# Nanobody changes against an ArsR family regulator

Target, a bacterial regulatory protein of the ArsR family from Pseudomonadota: MISAYRSDIPPEWLHLSHVFAALGDEERQRILLLFEPGAPLNASDIARASTLSRTTVSHHLKLLCDAGILERSRHGREIHFRLCAAALIGHLKSVIDYLEDHR

Starting binder, a nanobody (VHH) of 119 residues: QVQLQESGGGLVQSGGSLRLSCAASRNISDIIVMGWYRQAPGNQRELVASILSSGTPYYVDSVKGRFTISRDIAENTVYLQMNSLNPEDTAVYYCKGLYVNKRRPLRYWGKGTQVTVSS

The two are predicted to dock like this:
Amino acid sequence: MISAYRSDIPPEWLHLSHVFAALGDEERQRILLLFEPGAPLNASDIARASTLSRTTVSHHLKLLCDAGILERSRHGREIHFRLCAAALIGHLKSVIDYLEDHR
Amino acid sequence: QVQLQESGGGLVQSGGSLRLSCAASRNISDIIVMGWYRQAPGNQRELVASILSSGTPYYVDSVKGRFTISRDIAENTVYLQMNSLNPEDTAVYYCKGLYVNKRRPLRYWGKGTQVTVSS
Repeated sequence: MISAYRSDIPPEWLHLSHVFAALGDEERQRILLLFEPGAPLNASDIARASTLSRTTVSHHLKLLCDAGILERSRHGREIHFRLCAAALIGHLKSVIDYLEDHR
Repeated sequence: QVQLQESGGGLVQSGGSLRLSCAASRNISDIIVMGWYRQAPGNQRELVASILSSGTPYYVDSVKGRFTISRDIAENTVYLQMNSLNPEDTAVYYCKGLYVNKRRPLRYWGKGTQVTVSS
């Protein structure tokens, strides 16, 4: 049996809906702009850098972590967040490569 | 505007120590995070250590146990104590500060200070 058409999302795109949903909010974009490669931040510093409550910041950070855009880790009594730039670039690049291959 | 000025670089033999200083023109308690970065010729600038507003330090694996970042709020200065130096630590070292003004991140870099470790 041969399928002549694609009826499902490519395997390398299965996470992309979470990535785009997480990036599709201006406040989450502003949070991401605070990050430097390799340098962690904590929720208190992120809240200081925004007009959002600590609770709202924590919610946004959770969404970014669930999408694999940020990575959280425990450092003593603090929770640190770090940008997973390579993973995010890889997801976006897969879409760009597909479009270039079918232009 | 924030100005950052590094000092304390120089030439040192392998196994030696140096202390870098970064003086800020603004109260460093208003800066979200400060850090030290280094760049060897032909390489990208890389993080070495950072210090959060809480005073909590972070170090990359290659310098853990050898380098210590600290700050003196009263002097508006951040330090990098560099012990057990080896030739792979040779680089220009830059101080960096992240400040946010009305939701816009503003990043300030020092001019850099050369550290050279001879074998």

Residues are numbered sequentially along each chain, with no antibody numbering scheme. The site combined helical surface (including target L33, L34, D45, R48 and A49), a loop running through target E36, P40, L41 and N42, and strands carrying target E78, H80 and R82. The binder's CDR1 lay near target R48, CDR2 reached from target D45 to the strands, and CDR3 extended toward target E27 and E36.

Nothing here was measured: the structures were computed, and each effect on binding was a prediction drawn from the modelled interface. A script chose the changes, and each round was built on and compared with the baseline, meaning the best design up to that point.

## Round 1: S29D/I31Y/V100K

Binder S29 in CDR1 made a backbone hydrogen bond to target R48, which binder I31 only grazed. In CDR3, V100 packed against target A49.

Set against the baseline, this variant was predicted to bind far more weakly. It had no reliable pose from which to read contacts. Lysine may have been a poor partner for the nonpolar A49, but the CDR1 changes could equally have been responsible.

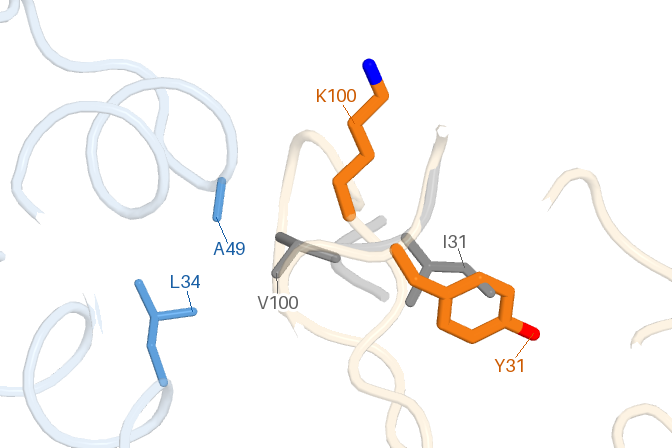
V100K and I31Y near target L34 and A49, with old side chains in gray, new ones in orange and target residues in blue. Each close-up shows one of several predicted models, with close polar atoms joined by dashes; the text follows the consensus of the predictions, so the two can differ.

## Round 2: P57Y/L98V/R107N

Binder P57 in CDR2 brushed target H75, and L98 in CDR3 rested on target L34. Binder R107 hydrogen-bonded to the backbone of target L33 and F35, and both packed and formed a salt bridge with target E36.

With these changes in place, predicted engagement was much worse, and the complex could not be modelled with confidence. Asparagine lacks arginine's reach and charge, so losing the E36 pairing was one plausible cause, though it was not isolated.

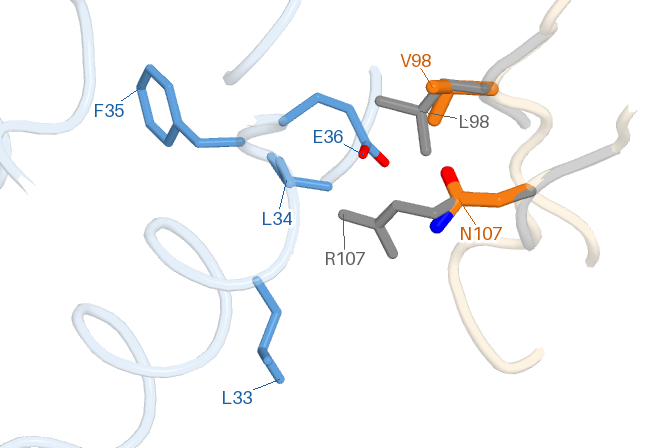
R107N and L98V laid onto the baseline's pose, with target L33, L34, F35 and E36.

## Round 3: I32V

Binder I32 in CDR1 packed against target D45, R48 and A49. Valine keeps the same branching with one carbon fewer.

Predicted affinity was reduced. V32 still met D45 and R48 but no longer packed on A49, suggesting that isoleucine's extra length helped fill the space against this helix.

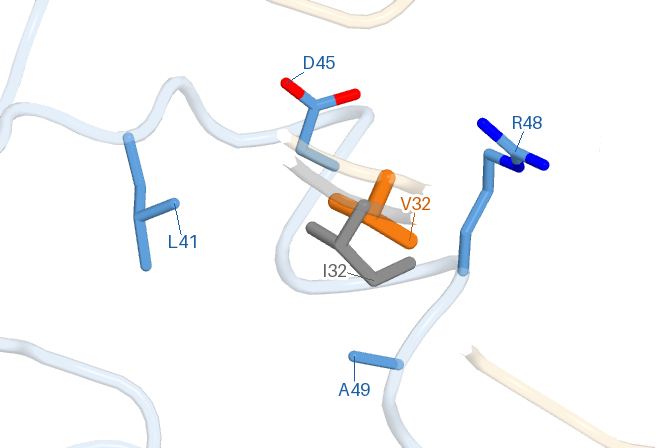
I32V beside target L41, D45, R48 and A49.

## Round 4: Y58R

Binder Y58 in CDR2 lay against target P40 and R82.

The computed verdict was a large loss of binding, with no dependable placement of the binder. The likely explanation was that the change removed a flat ring suited to packing on proline and brought a positive charge toward the positive R82.

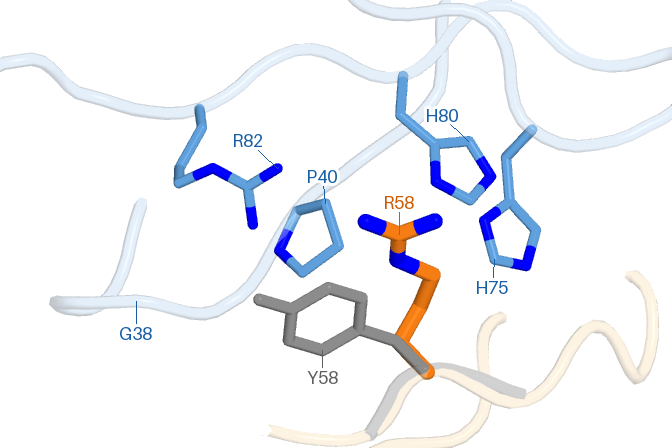
Y58R laid onto the baseline's pose, with target P40, H75, H80 and R82.

## Round 5: I32R/L52K/S53R

Binder I32 sat against target D45, R48 and A49. In CDR2, L52 packed on target N42 and H80, while S53 hydrogen-bonded to target D45 and R48.

This variant was expected to bind much less tightly than the baseline, and its pose was uncertain. Although D45 is acidic, clustering long, positive side chains here may have crowded the interface and repelled R48.

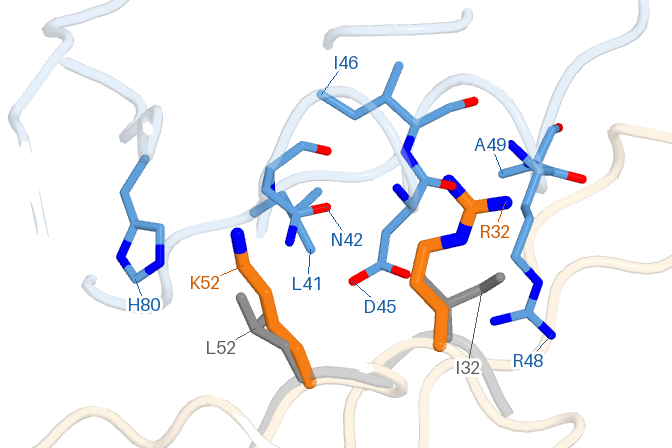
L52K and I32R laid onto the baseline's pose, with target N42, D45, R48, A49 and H80.

## Round 6: D30Y/L52T/Y58K

Binder D30 in CDR1 had only marginal contact with target R48. Binder L52 leaned on target N42 and H80, and Y58 on target P40 and R82.

Compared with the baseline, predicted binding was far inferior, and no trustworthy arrangement emerged. Threonine offers less nonpolar surface than leucine, and lysine replaced a ring with a charge. Either could have weakened CDR2 packing, and the effect of D30Y remained unknown.

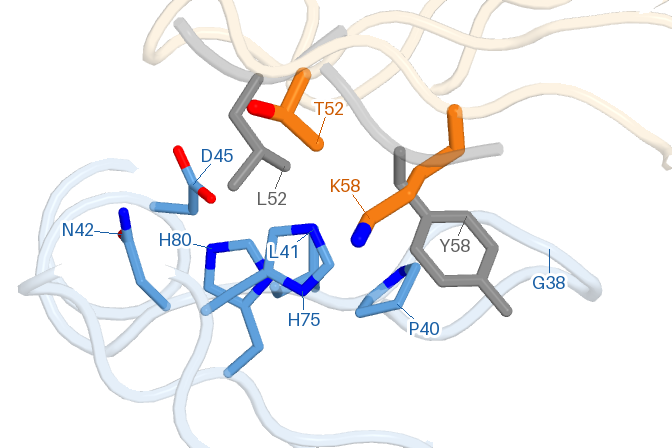
L52T and Y58K near target P40, L41, N42 and H80.

## Round 7: S29R/I32N/S53H

All of these binder positions met target R48: S29 through a backbone hydrogen bond, I32 by packing and S53 by a hydrogen bond. I32 and S53 also contacted target D45.

The variant was predicted to engage the target far less well, and its position was left unresolved. Positive charge near R48, a polar residue at 32 and a bulky ring at 53 were all possible liabilities.

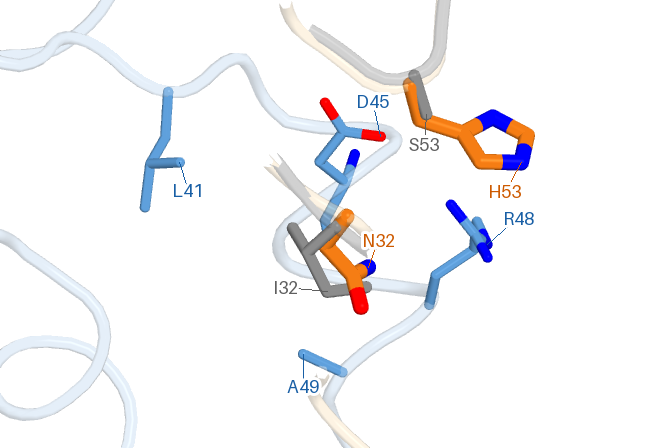
I32N and S53H laid onto the baseline's pose, with target L41, D45, R48 and A49.

## Round 8: L52F/T56S/V100I

Binder L52 packed on target N42 and H80. Binder T56 in CDR2 touched and hydrogen-bonded to target E78, and V100 sat on target A49.

Predicted affinity improved, and this variant became the baseline. F52 packed on target P40, L41 and H80. S56 kept the E78 hydrogen bond without the packing, and I100 stayed on A49. Elsewhere, binder Y58 gained packing on target H75 and H80 but lost it on R82. Binder S53 now packed on target R48, while binder K96 stopped packing on target E36.

The broader phenylalanine ring plausibly bridged the target's loop and strand better, although this round alone could not assign the credit.

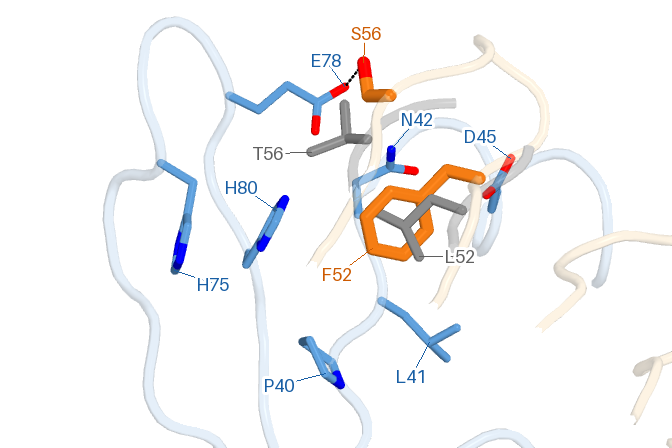
L52F and T56S with target P40, L41, N42, E78 and H80.

## Round 9: S53L/S56A/K96R

In the new baseline, binder S53 hydrogen-bonded to target D45 through both backbone and side chain, and packed on target R48. Binder S56 hydrogen-bonded to target E78, and K96 in CDR3 formed a salt bridge with target E36.

By prediction, binding worsened sharply. L53 packed on D45 and R48 without the hydrogen bonds, A56 hardly reached E78, and R96 kept the salt bridge. Binder Y58 lost its packing on target H75, and binder R103 moved away from target E27 and R30. The lost hydrogen bonds and added bulk at 53 were likely contributors.

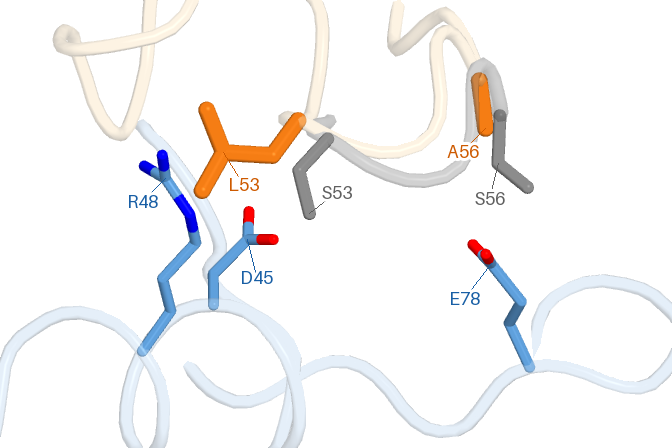
S53L and S56A with target D45, R48 and E78.

## Round 10: S53G

Binder S53 had hydrogen bonds to target D45 and packing against target R48. Glycine removes the side chain altogether.

This variant was predicted to bind more tightly and was carried forward as the baseline. G53 retained the backbone hydrogen bond to D45, and binder I32 gained a backbone hydrogen bond to R48. The serine hydroxyl therefore seemed dispensable. Extra room or backbone freedom may have let the loops settle against the helix, consistent with the poor showing of variants carrying arginine, histidine or leucine here.

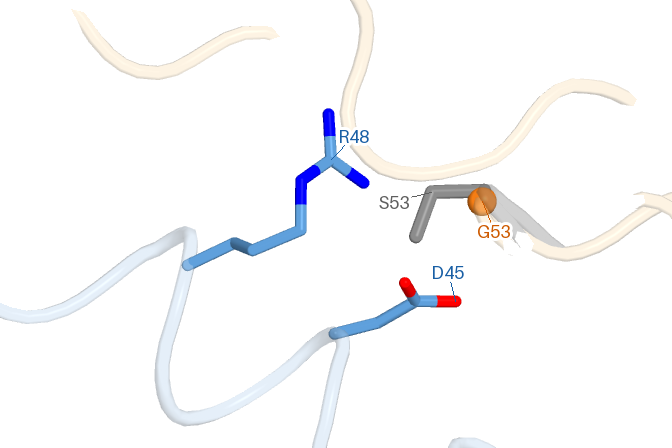
S53G beside target D45 and R48.

## Round 11: I32V/F52L/I100V

Binder I32 packed on target D45, R48 and A49, with its backbone bonded to R48. Binder F52 now covered target P40, L41, N42 and H80, and I100 touched target A49. Each change made a nonpolar side chain smaller.

Against the baseline, modelled binding was much poorer. V32 only skimmed the target, L52 packed on L41, N42 and D45 but left P40 and H80, and V100 remained on A49. Hydrogen bonds disappeared from binder I31 to target R48, binder G53 to target D45 and binder framework Y37 to target E36.

New contacts, including a backbone bond from binder S54 to D45, did not compensate. The smaller side chains probably let the interface shift.

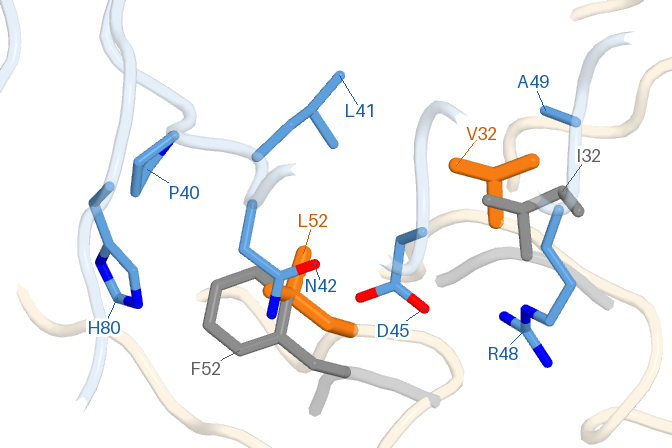
F52L and I32V with target P40, L41, N42, D45, R48, A49 and H80.

## Round 12: Y58K

Binder Y58 packed on target P40, H75 and H80 and hydrogen-bonded to target R82.

With lysine there, predicted engagement fell steeply, and the binder could not be placed reliably. As with arginine in round 4, a flexible, positive side chain appeared to be a poor substitute for a ring next to R82.

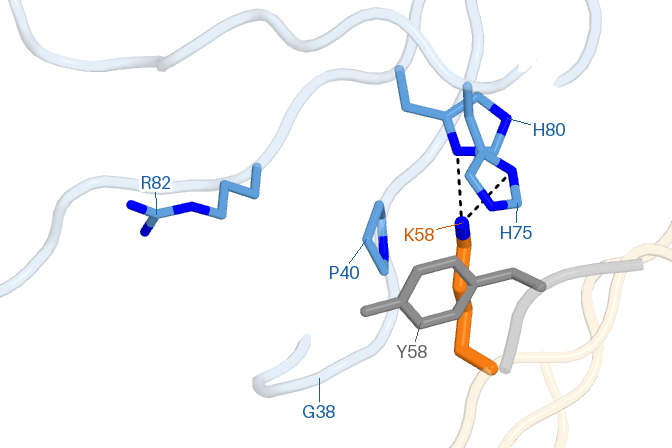
Y58K near target P40, H75, H80 and R82.

## Round 13: S29I/Y58F/L98Y

Binder S29 made its backbone hydrogen bond to target R48. Binder Y58 combined ring packing with a hydrogen bond to target R82, and L98 was by now only lightly touching target L34.

Computed affinity was greatly reduced. I29 had no stable contact, and F58 kept the packing on P40, H75 and H80 but lost the R82 bond. Y98 hydrogen-bonded to the backbone of target L33 and L34 and packed on L34 and E36. Binder K96 and P105 also gained packing.

However, binder I32 lost its backbone bond to R48, binder Y37 its bond to E36, and binder R103 its salt bridge with target E27. The added CDR3 contacts apparently failed to offset these losses, which could not be traced to any single change.

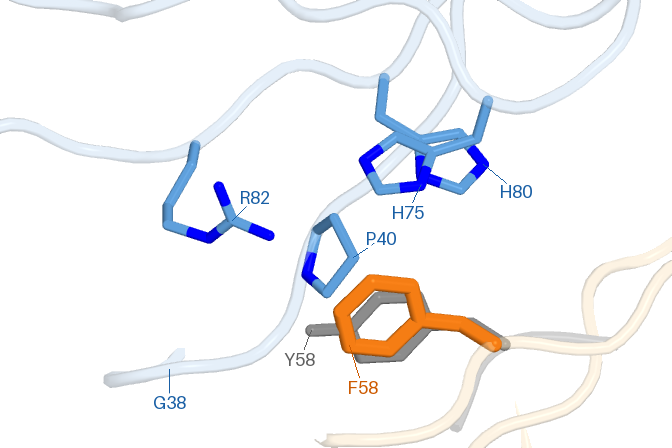
Y58F with target P40, H75, H80 and R82.

## Round 14: I31A

Binder I31 in CDR1 made a backbone hydrogen bond to target R48.

The predicted verdict was that binding held about steady, so the baseline was kept. A31 made the same bond, and the only contact lost was binder F52 packing on target L41. Position 31 seemed to contribute mainly through its backbone.

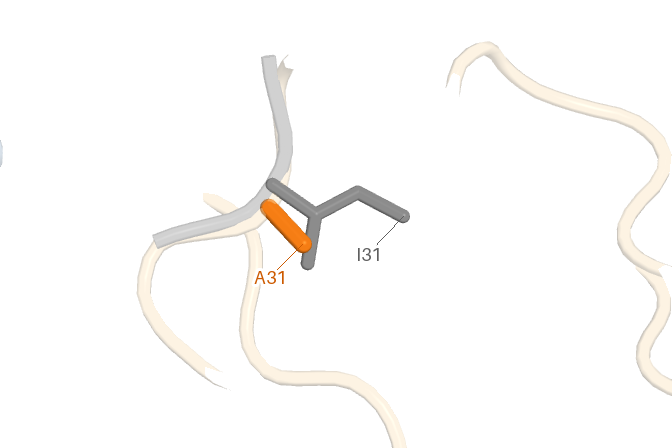
I31A, with no target residue close enough to be drawn.

## Round 15: I32Y/G53R/R103I

Binder I32 rested on target D45, R48 and A49, and the G53 backbone bonded to D45. Binder R103 in CDR3 formed a salt bridge with target E27 and packed on target T51 and the like-charged R30.

This variant was expected to bind far less tightly, and modelling gave no convincing complex. Large side chains at 32 and 53 may have obstructed the helix, while isoleucine at 103 could not pair with E27.

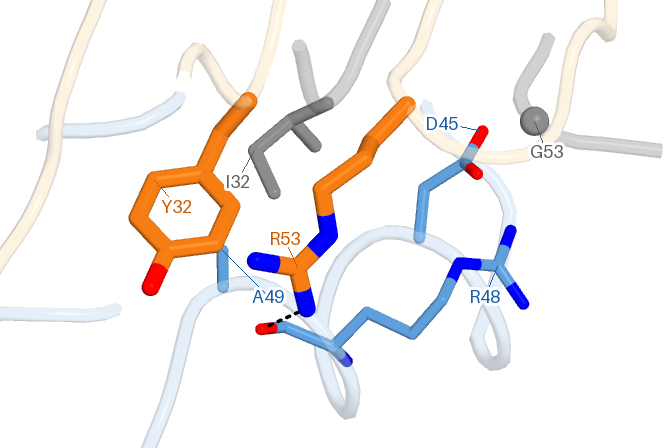
I32Y and G53R beside target D45, R48 and A49.

## Round 16: D30G/F52G/R107Q

Binder D30 just reached target R48, and F52 lay across target P40, L41, N42 and H80. Binder R107 bonded to the backbone of target L33 and L34, and packed and paired with target E36.

Predicted binding was far below the baseline's, with no well-defined pose. Removing both the ring at 52 and the charge at 107 probably weakened separate parts of the interface, though their shares could not be distinguished.

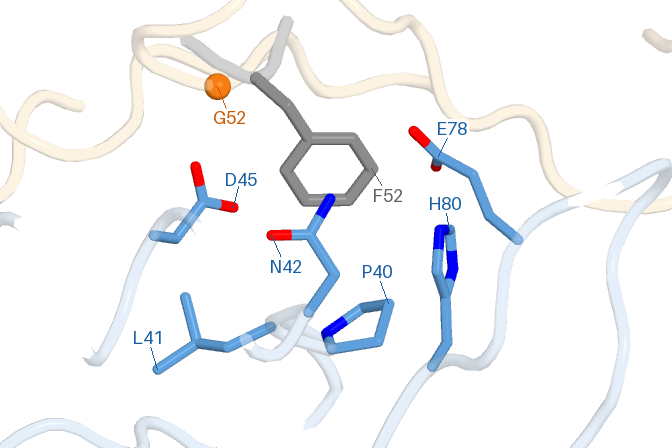
F52G near target P40, L41, N42 and H80.

## Round 17: F52L

Binder F52 packed on target P40, L41, N42 and H80. This change restored the starting leucine on its own.

Modelled engagement was much worse. L52 kept L41, N42 and H80 but lost P40. Binder I32 lost its backbone bond to target R48, binder Y37 its bond to target E36, and binder Y58 its packing on target H75. The ring mattered in this background, perhaps because it positioned the binder for contacts well beyond its own.

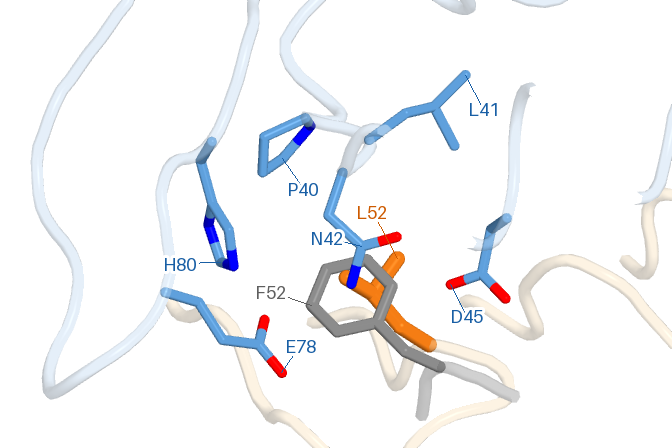
F52L with target P40, L41, N42 and H80.

## Final design

The best design came from round 10 and carried L52F/S53G/T56S/V100I. It was predicted to bind far better than the start, with moderate confidence in the modelled interface.

Final sequence: QVQLQESGGGLVQSGGSLRLSCAASRNISDIIVMGWYRQAPGNQRELVASIFGSGSPYYVDSVKGRFTISRDIAENTVYLQMNSLNPEDTAVYYCKGLYINKRRPLRYWGKGTQVTVSS

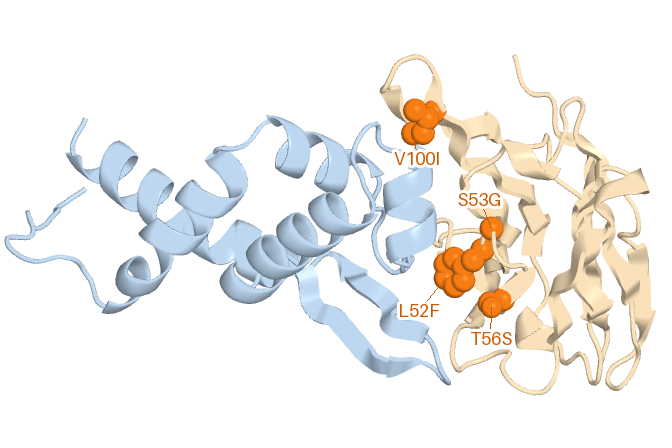
The whole final complex, with the target in pale blue, the binder in pale orange and side chains that differ from the start as orange spheres.

## What the predictions favored

Single changes gave the clearest guidance. The predictions favored phenylalanine over leucine at binder 52, spanning target P40 to H80, and tyrosine over positive residues at binder 58, near target R82. Against the helix bearing target D45, R48 and A49, they favored isoleucine over valine at binder 32 and glycine over serine at 53, leaving backbone groups to make the hydrogen bonds. Binder 31 tolerated alanine.

Other preferences were less certain because those positions were only changed in combination. The best design kept a hydroxyl at binder 56 for target E78 and a nonpolar residue at 100 for target A49. It also kept positive residues at binder 96 and 107 for target E36, and at 103 for target E27.

Overall, the predictions argued against shrinking the packing residues at binder 32 and 52, adding bulk at 53, or placing positive charge at 58.